# Lecture notes: changing a nanobody against an ABM domain, one residue at a time

The target is an ABM domain-containing protein from Burkholderiales.

Target sequence: MIRVIYRWRVDPERAEEFAAAWREVTRHIQQACPDARGSVLLKSQLDAHVYLAVARWDSIDAWRDSREAEDLVPAPLVERMRAAAGGPASYEIFDELPDWAPH

Starting nanobody, the binder, numbered sequentially from its first residue: QVQLQESGGGLVQAGGSLRLSCAASGHTSHINAIGWFRQAPGKEREFVGAITRFRGTISYADSVKDRFTISRDNAKNTVYLEMNNLKPEDTAVYYCAALATPGLRRSDPEAYDYWGQGTQVTVSS

A model of the two together, with the target as the first chain:
């Protein structure tokens, strides 16, 4: 089980457009990729431009395959999200470690 | 940010060969594919071929697939386009491009996030 953390710098004036497009793109990915285990979009409290998405995937290979798949999401949705964000996300990939904190 | 630099263009007679290079630098860890495109004067930018990062899957435009070969050298962050049996209609500015946005078609020039400056290939008859 892995986590992928995506990061965008989004013009605050386009943030609603970005978040709406992100939601639609994420819905399509969840429907098309059974190994995608959910994603959440976060807005930074310290920098109004910064948005993170935290995604969970069954494996790094499943995530890599999704990056290279074509027609996973309708192109107009992907283009709208990229345009509103001003470019592609950067990302980092993590192994999920055991929960060390009691809940 | 990703910088792409093409090299290897020039003048060649019909039937000849050239090898183009696309050197990538900067934040290349986020690139999913490298594509080759070409543009002749007065025409739209045309897909030539692409190679994917993880699987190394290679695709070609039908017009070139028996004559052109894409390869890469991961140690040099470089993708090559070997062009053989060149024809006058292959005359164009050749561009490499980097695709960082997932889910888009590699044959679509609008899918690509970063572009090189281009290198001229001229095939004389």

Every structure and every outcome in these notes is a computed prediction of how the two proteins meet, not a laboratory measurement.

1. Design 1 made the change Arg55Lys in the binder's second loop, CDR2. Predicted binding was about the same, so the parent sequence stayed as it was. Arg55 had formed a salt bridge with the target's Asp65, and its backbone had hydrogen-bonded to the target's Glu68. Lys55 kept the backbone bond but lost the salt bridge, even though lysine is also positively charged. The likely reading is that this one charge pair, at the edge of a larger set of contacts, added little to the prediction.

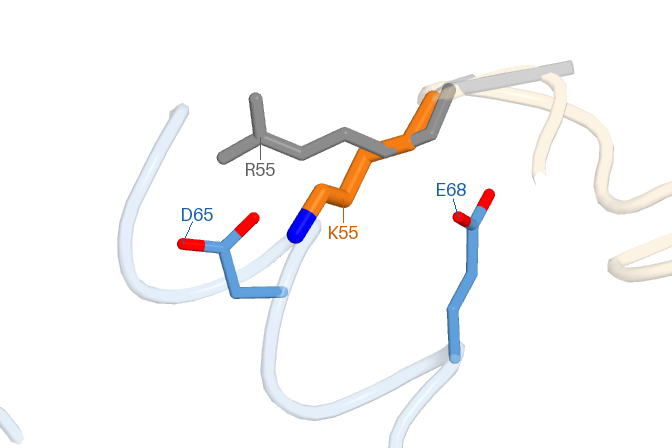
Close-up of the binder change Arg55Lys, with the old side chain in gray, the new one in orange and the target's Asp65 and Glu68 in blue. The close-ups each come from a single predicted structure, whose polar contacts are dashed; only those that persist from model to model count as bonds in the text.

2. The next change was Ala111Asn, late in the long third loop, CDR3. Predicted binding was weaker, and the parent sequence was kept. The backbone of residue 111 hydrogen-bonded to the target's Arg82 before and after, so that contact does not explain the loss. Nearby, the binder's Thr101 shifted its packing from Arg82 to the target's Val78, and Gly103 gained a backbone bond to Leu72. Asparagine is larger and more polar than alanine, and its side chain found no partner on the target; it may simply have disturbed a spot that suited a small residue.

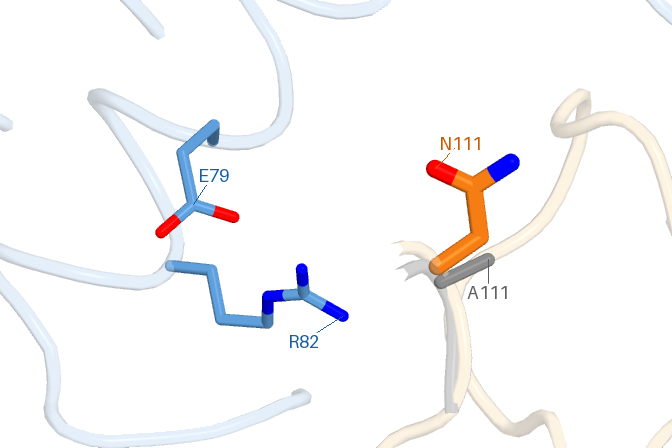
Close-up of the binder change Ala111Asn, with the target's Glu79 and Arg82.

3. Phe54Tyr, in CDR2, adds a hydroxyl group to an aromatic ring. It left predicted binding about the same, and the parent sequence did not change. Phe54 had lain against the target's Trp63, Arg64 and Glu68, with a backbone hydrogen bond to Glu68. Tyr54 gave up the contact with Trp63 and held the rest. Since tyrosine keeps the flat ring, it probably served nearly as well here.

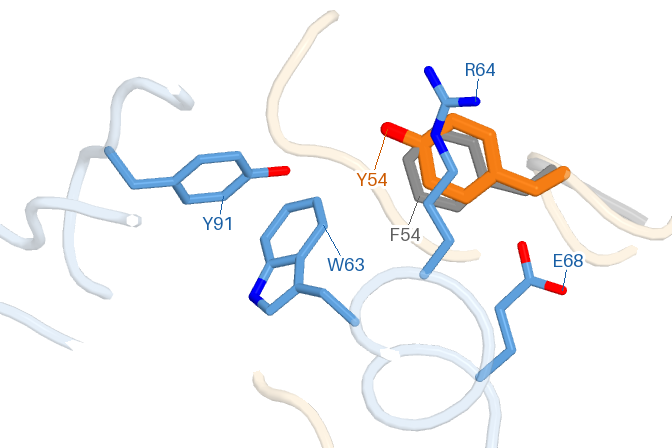
Close-up of the binder change Phe54Tyr, with the target's Trp63, Arg64, Glu68 and Tyr91.

4. Design 4 changed a greasy CDR3 residue to a charged one: Leu104Lys. Predicted binding was far weaker, and the change was dropped. Leu104 had nestled against the target's Ala75, Val78 and Glu79. Lys104 formed a salt bridge with Glu79 but lost both nonpolar neighbors. Elsewhere, the binder's Asn32 lost its hydrogen bond to Arg67 and Ala100 came away from Pro88. The inference is that a charged side chain is a poor match for this nonpolar patch, and that one new salt bridge did not repay the cost.

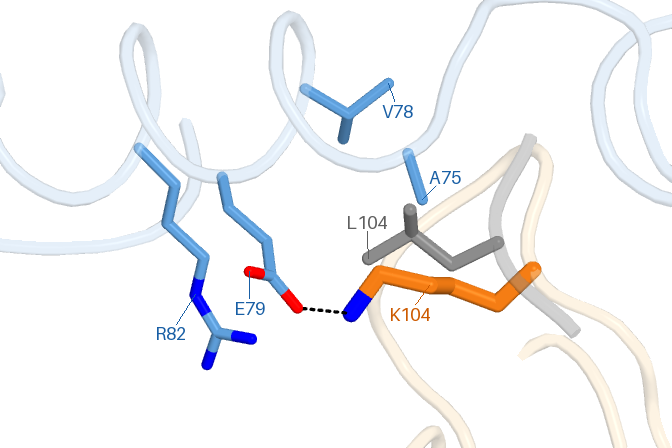
Close-up of the binder change Leu104Lys, with the target's Ala75, Val78, Glu79 and Arg82.

5. Asn32Asp, in the first loop, CDR1, replaced a neutral side chain with a negatively charged one of nearly the same size. Predicted binding was stronger, and this design became the new parent sequence. Asn32 had hydrogen-bonded to the target's Arg67 and rested against it. Asp32 stayed against Arg67 and formed a salt bridge with it, while the binder's Phe54 also came into contact with Arg67. A backbone bond from Ser29 to the target's Tyr91 was lost. Opposite charges attract, which probably accounts for the gain.

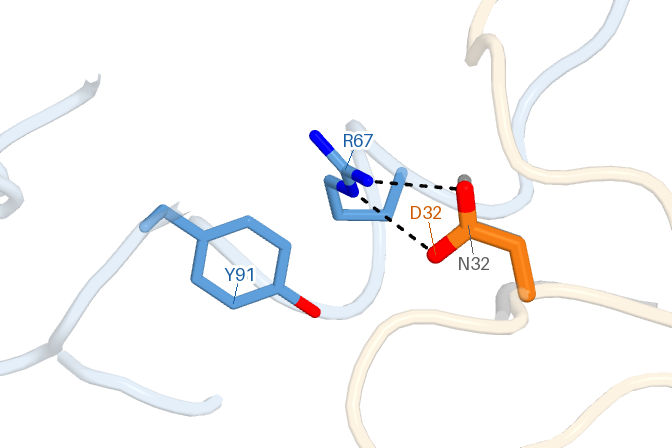
Close-up of the binder change Asn32Asp, with the target's Arg67 and Tyr91.

6. Arg55Lys was then made again, this time alongside Asp32. Once more predicted binding was about the same, and the parent sequence kept its arginine. In this setting Lys55 did hold the salt bridge with the target's Asp65, as well as the backbone bond to Glu68; only the side chain's packing against Glu68 disappeared. Taken with design 1, this suggests that either positively charged residue is tolerated at position 55, whether or not the salt bridge is modelled.

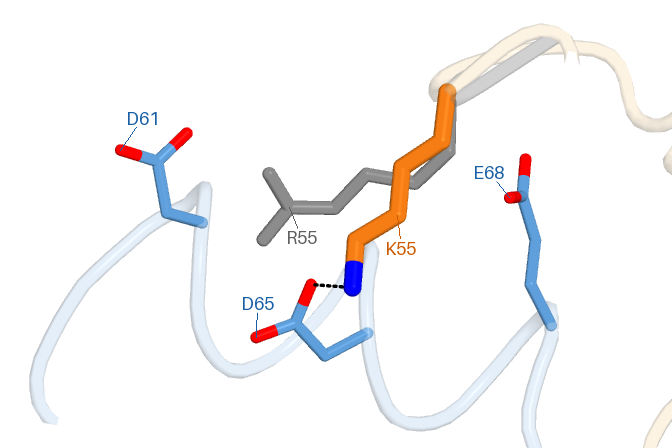
Close-up of the binder change Arg55Lys in design 6, with the target's Asp61, Asp65 and Glu68.

7. In CDR3, design 7 made the change Pro102Phe. Predicted binding did not clearly move, and the parent sequence was retained. Pro102 had touched only the target's Arg67. Phe102 reached Val25, Ile29 and Val73 as well, which looks like a good home for a large nonpolar ring. At the same time, CDR2 lost Arg53's backbone bond to Glu68 and Phe54's packing against Glu68, while Thr57 gained a hydrogen bond to Glu68. The new contacts and the losses may have roughly cancelled.

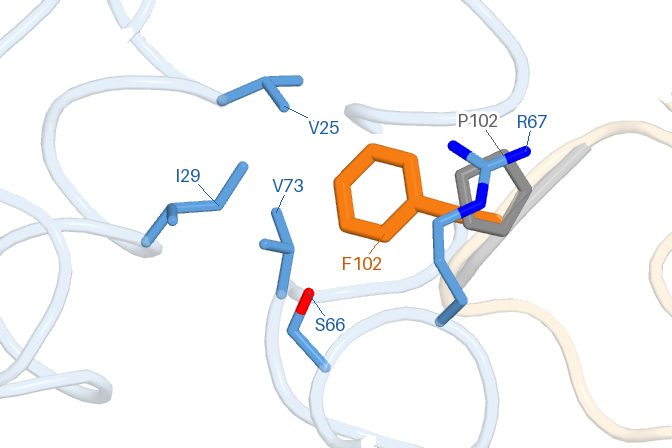
Close-up of the binder change Pro102Phe, with the target's Val25, Ile29, Ser66, Arg67 and Val73.

8. Asp32Glu kept the negative charge in CDR1 and lengthened the side chain by one carbon. Predicted binding was weaker, and aspartate stayed in the parent sequence. Glu32 still packed against the target's Arg67 and still formed the salt bridge, so its own contacts do not explain the result. The accompanying shifts in CDR2 were the same losses at Glu68, and the same gain by Thr57, seen in design 7, where predicted binding held steady. The extra length may fit less well, but the contacts do not show why.

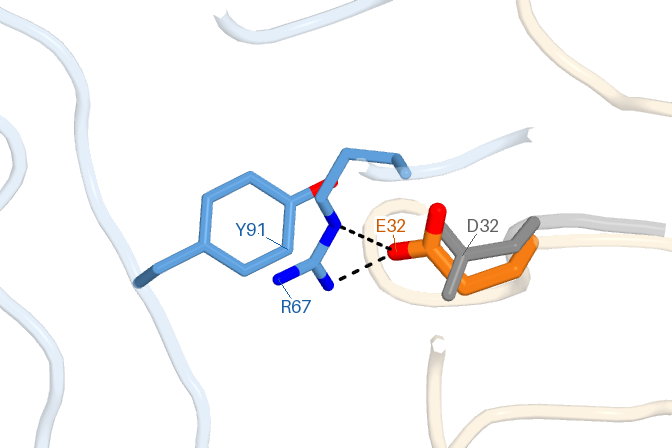
Close-up of the binder change Asp32Glu, with the target's Arg67 and Tyr91.

9. With Asp32Ser, the same position received a short, neutral side chain. The result was weaker predicted binding, and the parent sequence stood. Ser32 made only slight contact with the target's Arg67 and Glu68, and the salt bridge was gone. The binder's His30 lost its side-chain hydrogen bond to the backbone of Tyr91, and Phe54 no longer touched Arg67, though Ser29 regained its backbone bond to Tyr91. Serine is probably too small, and lacks the charge, to engage Arg67 well.

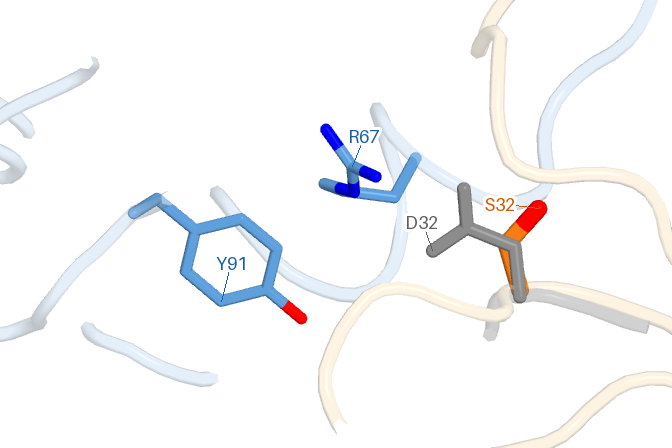
Close-up of the binder change Asp32Ser, with the target's Arg67 and Tyr91.

10. Thr101Phe placed a large aromatic ring in CDR3. Predicted binding was weaker, and the change was not carried forward. Thr101 had rested against the target's Arg82; Phe101 touched Val78 and Met81 too, and the binder's Tyr114 moved onto Pro88. Yet in CDR2, Phe54 lost both its packing and its backbone bond at Glu68, and Arg53 lost its own backbone bond there. One possible reading is that the bulkier ring shifted the binder enough to cost it these contacts.

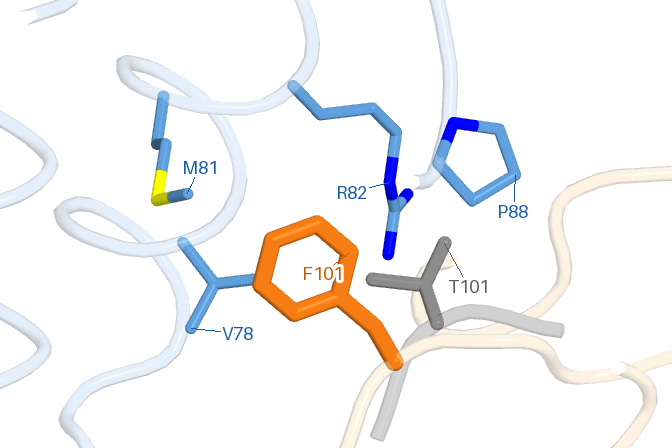
Close-up of the binder change Thr101Phe, with the target's Val78, Met81, Arg82 and Pro88.

11. Design 11 returned to CDR2 with Phe54Leu, which keeps a nonpolar side chain but removes the ring. Predicted binding was weaker, so phenylalanine remained. Leu54 still touched the target's Trp63, Arg64 and Arg67, but it lost the packing and the backbone hydrogen bond at Glu68. Arg55 picked up a salt bridge and a hydrogen bond with Asp61, which evidently did not make up the difference. Because tyrosine was tolerated here in design 3, the flat aromatic ring itself seems to matter.

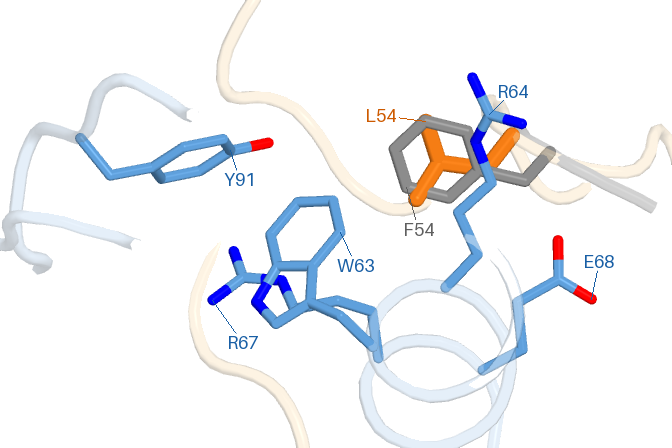
Close-up of the binder change Phe54Leu, with the target's Trp63, Arg64, Arg67, Glu68 and Tyr91.

12. Tyr114Phe, near the end of CDR3, removed a hydroxyl group. Predicted binding was about the same, and the parent sequence was unchanged. Tyr114 had made only slight contact with the target's Pro88, and Phe114 made no lasting contact at all. With so little at stake on the target's side, a small effect is what one would expect.

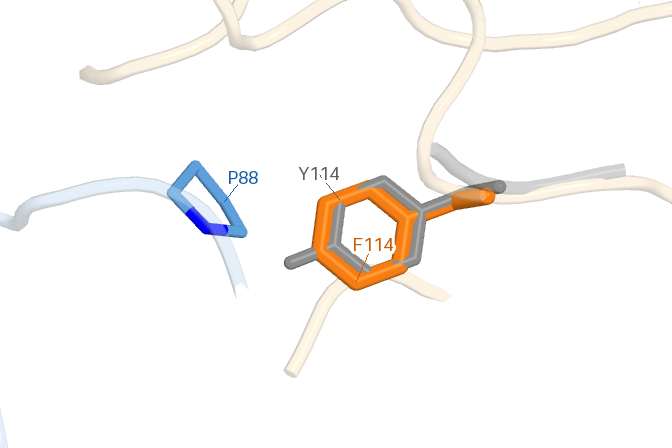
Close-up of the binder change Tyr114Phe, with the target's Pro88.

13. Asp32Tyr exchanged the charge in CDR1 for a large aromatic side chain. Predicted binding came out about the same, and Asp32 was kept. Tyr32 lost the salt bridge with the target's Arg67 but still lay against it, and it added contact with the target's Tyr91. Ser29 regained its backbone bond to Tyr91, and the binder's Arg105 formed a salt bridge with Glu70. Broad aromatic contact probably made up for the missing charge, something the small serine of design 9 could not do.

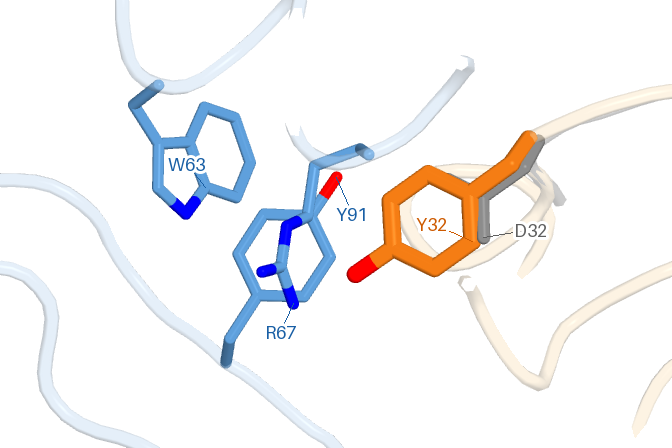
Close-up of the binder change Asp32Tyr, with the target's Trp63, Arg67 and Tyr91.

14. The change in design 14 was Gly103Tyr, in the middle of CDR3. Predicted binding was stronger, and the design became the parent sequence, now carrying Asp32 and Tyr103 together. Gly103, which has no side chain, had made only slight contact with the target's Ala69, Asp71 and Val73. Tyr103 packed against Ile29, Ser66, Leu72, Val73 and Val78. Most of these are nonpolar, so the gain probably comes from an aromatic ring covering a greasy surface that glycine had left largely unused.

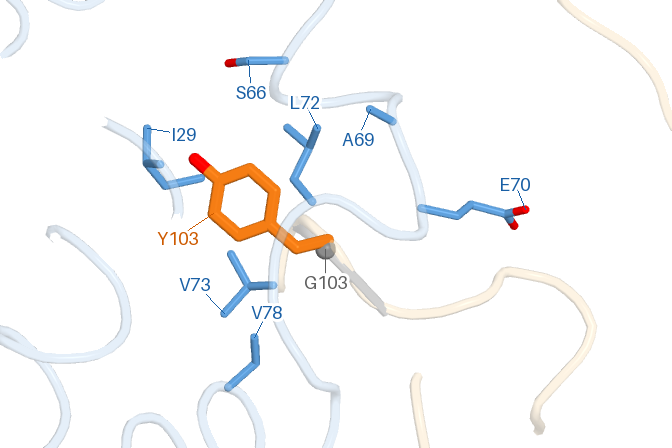
Close-up of the binder change Gly103Tyr, with the target's Ile29, Ser66, Ala69, Glu70, Leu72, Val73 and Val78.

15. Arg53Gly stripped a long, charged side chain from CDR2. Predicted binding was about the same, and the parent sequence kept Arg53. That residue had made a backbone hydrogen bond to the target's Glu68 and another hydrogen bond to Tyr91. Gly53 made no lasting contact with the target. Both bonds therefore appear to be dispensable in the prediction, perhaps because neighboring CDR2 residues also hold Glu68.

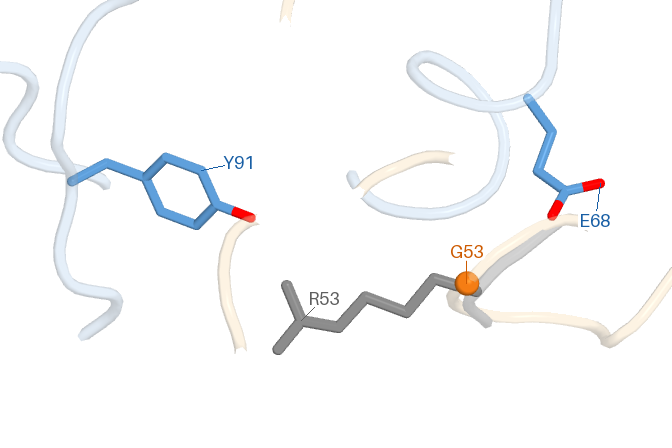
Close-up of the binder change Arg53Gly, with the target's Glu68 and Tyr91.

16. Ser29Leu put a larger, nonpolar side chain in CDR1. Predicted binding showed no clear change, and the parent sequence was retained. Serine and leucine alike made only slight contact with the target's Tyr91, so the added bulk found little to cover. Arg53 lost its bonds to Glu68 and Tyr91, the same two that were lost in design 15, again without a clear effect.

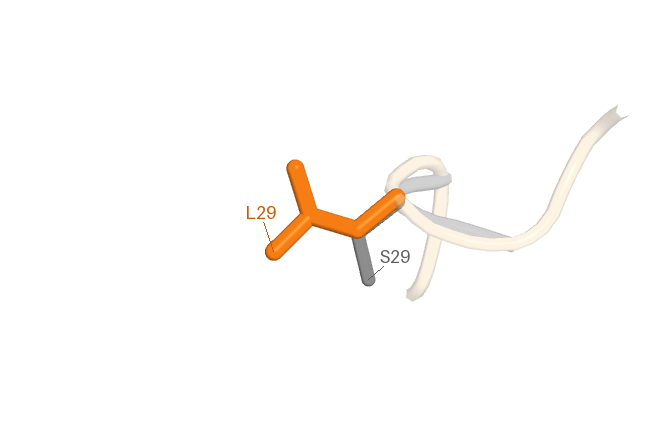
Close-up of the binder change Ser29Leu, where no target residue is close enough to be drawn.

The best design overall is therefore the one from design 14, which differs from the starting nanobody by Asn32Asp + Gly103Tyr. Its predicted binding is far stronger than that of the start, and its modelled interface is confident.

Final sequence: QVQLQESGGGLVQAGGSLRLSCAASGHTSHIDAIGWFRQAPGKEREFVGAITRFRGTISYADSVKDRFTISRDNAKNTVYLEMNNLKPEDTAVYYCAALATPYLRRSDPEAYDYWGQGTQVTVSS

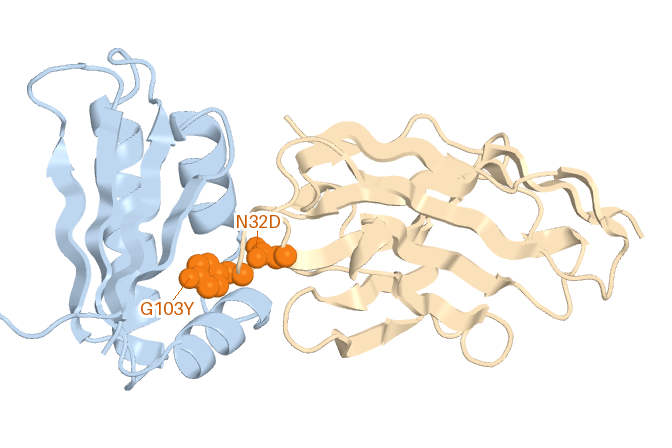
The whole final complex, with the target in pale blue, the binder in pale orange and the side chains that differ from the start shown as orange spheres.

What does this target want from a binder? The predictions favor three things. First, the target's Arg67 calls for a well-fitted partner at binder position 32. Aspartate was best, tyrosine was about as good, and asparagine, serine and glutamate were weaker, so negative charge alone is not enough. Second, the nonpolar surface around Ile29, Leu72, Val73, Ala75 and Val78 calls for nonpolar or aromatic side chains from CDR3: leucine at 104 and tyrosine at 103. A lysine at 104 was the costliest change of all. Third, the stretch from Trp63 to Glu68 favors an aromatic ring at position 54, where phenylalanine and tyrosine did equally well and leucine did not.

Other positions were forgiving. Arginine or lysine served at 55, and the single changes tried at 29, 53, 102 and 114 made no clear difference. Near Arg82, the predictions favor keeping threonine at 101 and alanine at 111, since the larger residues tried there weakened predicted binding. More contact is not always better, either: phenylalanine at 101 and at 102 both touched more of the target without a predicted gain.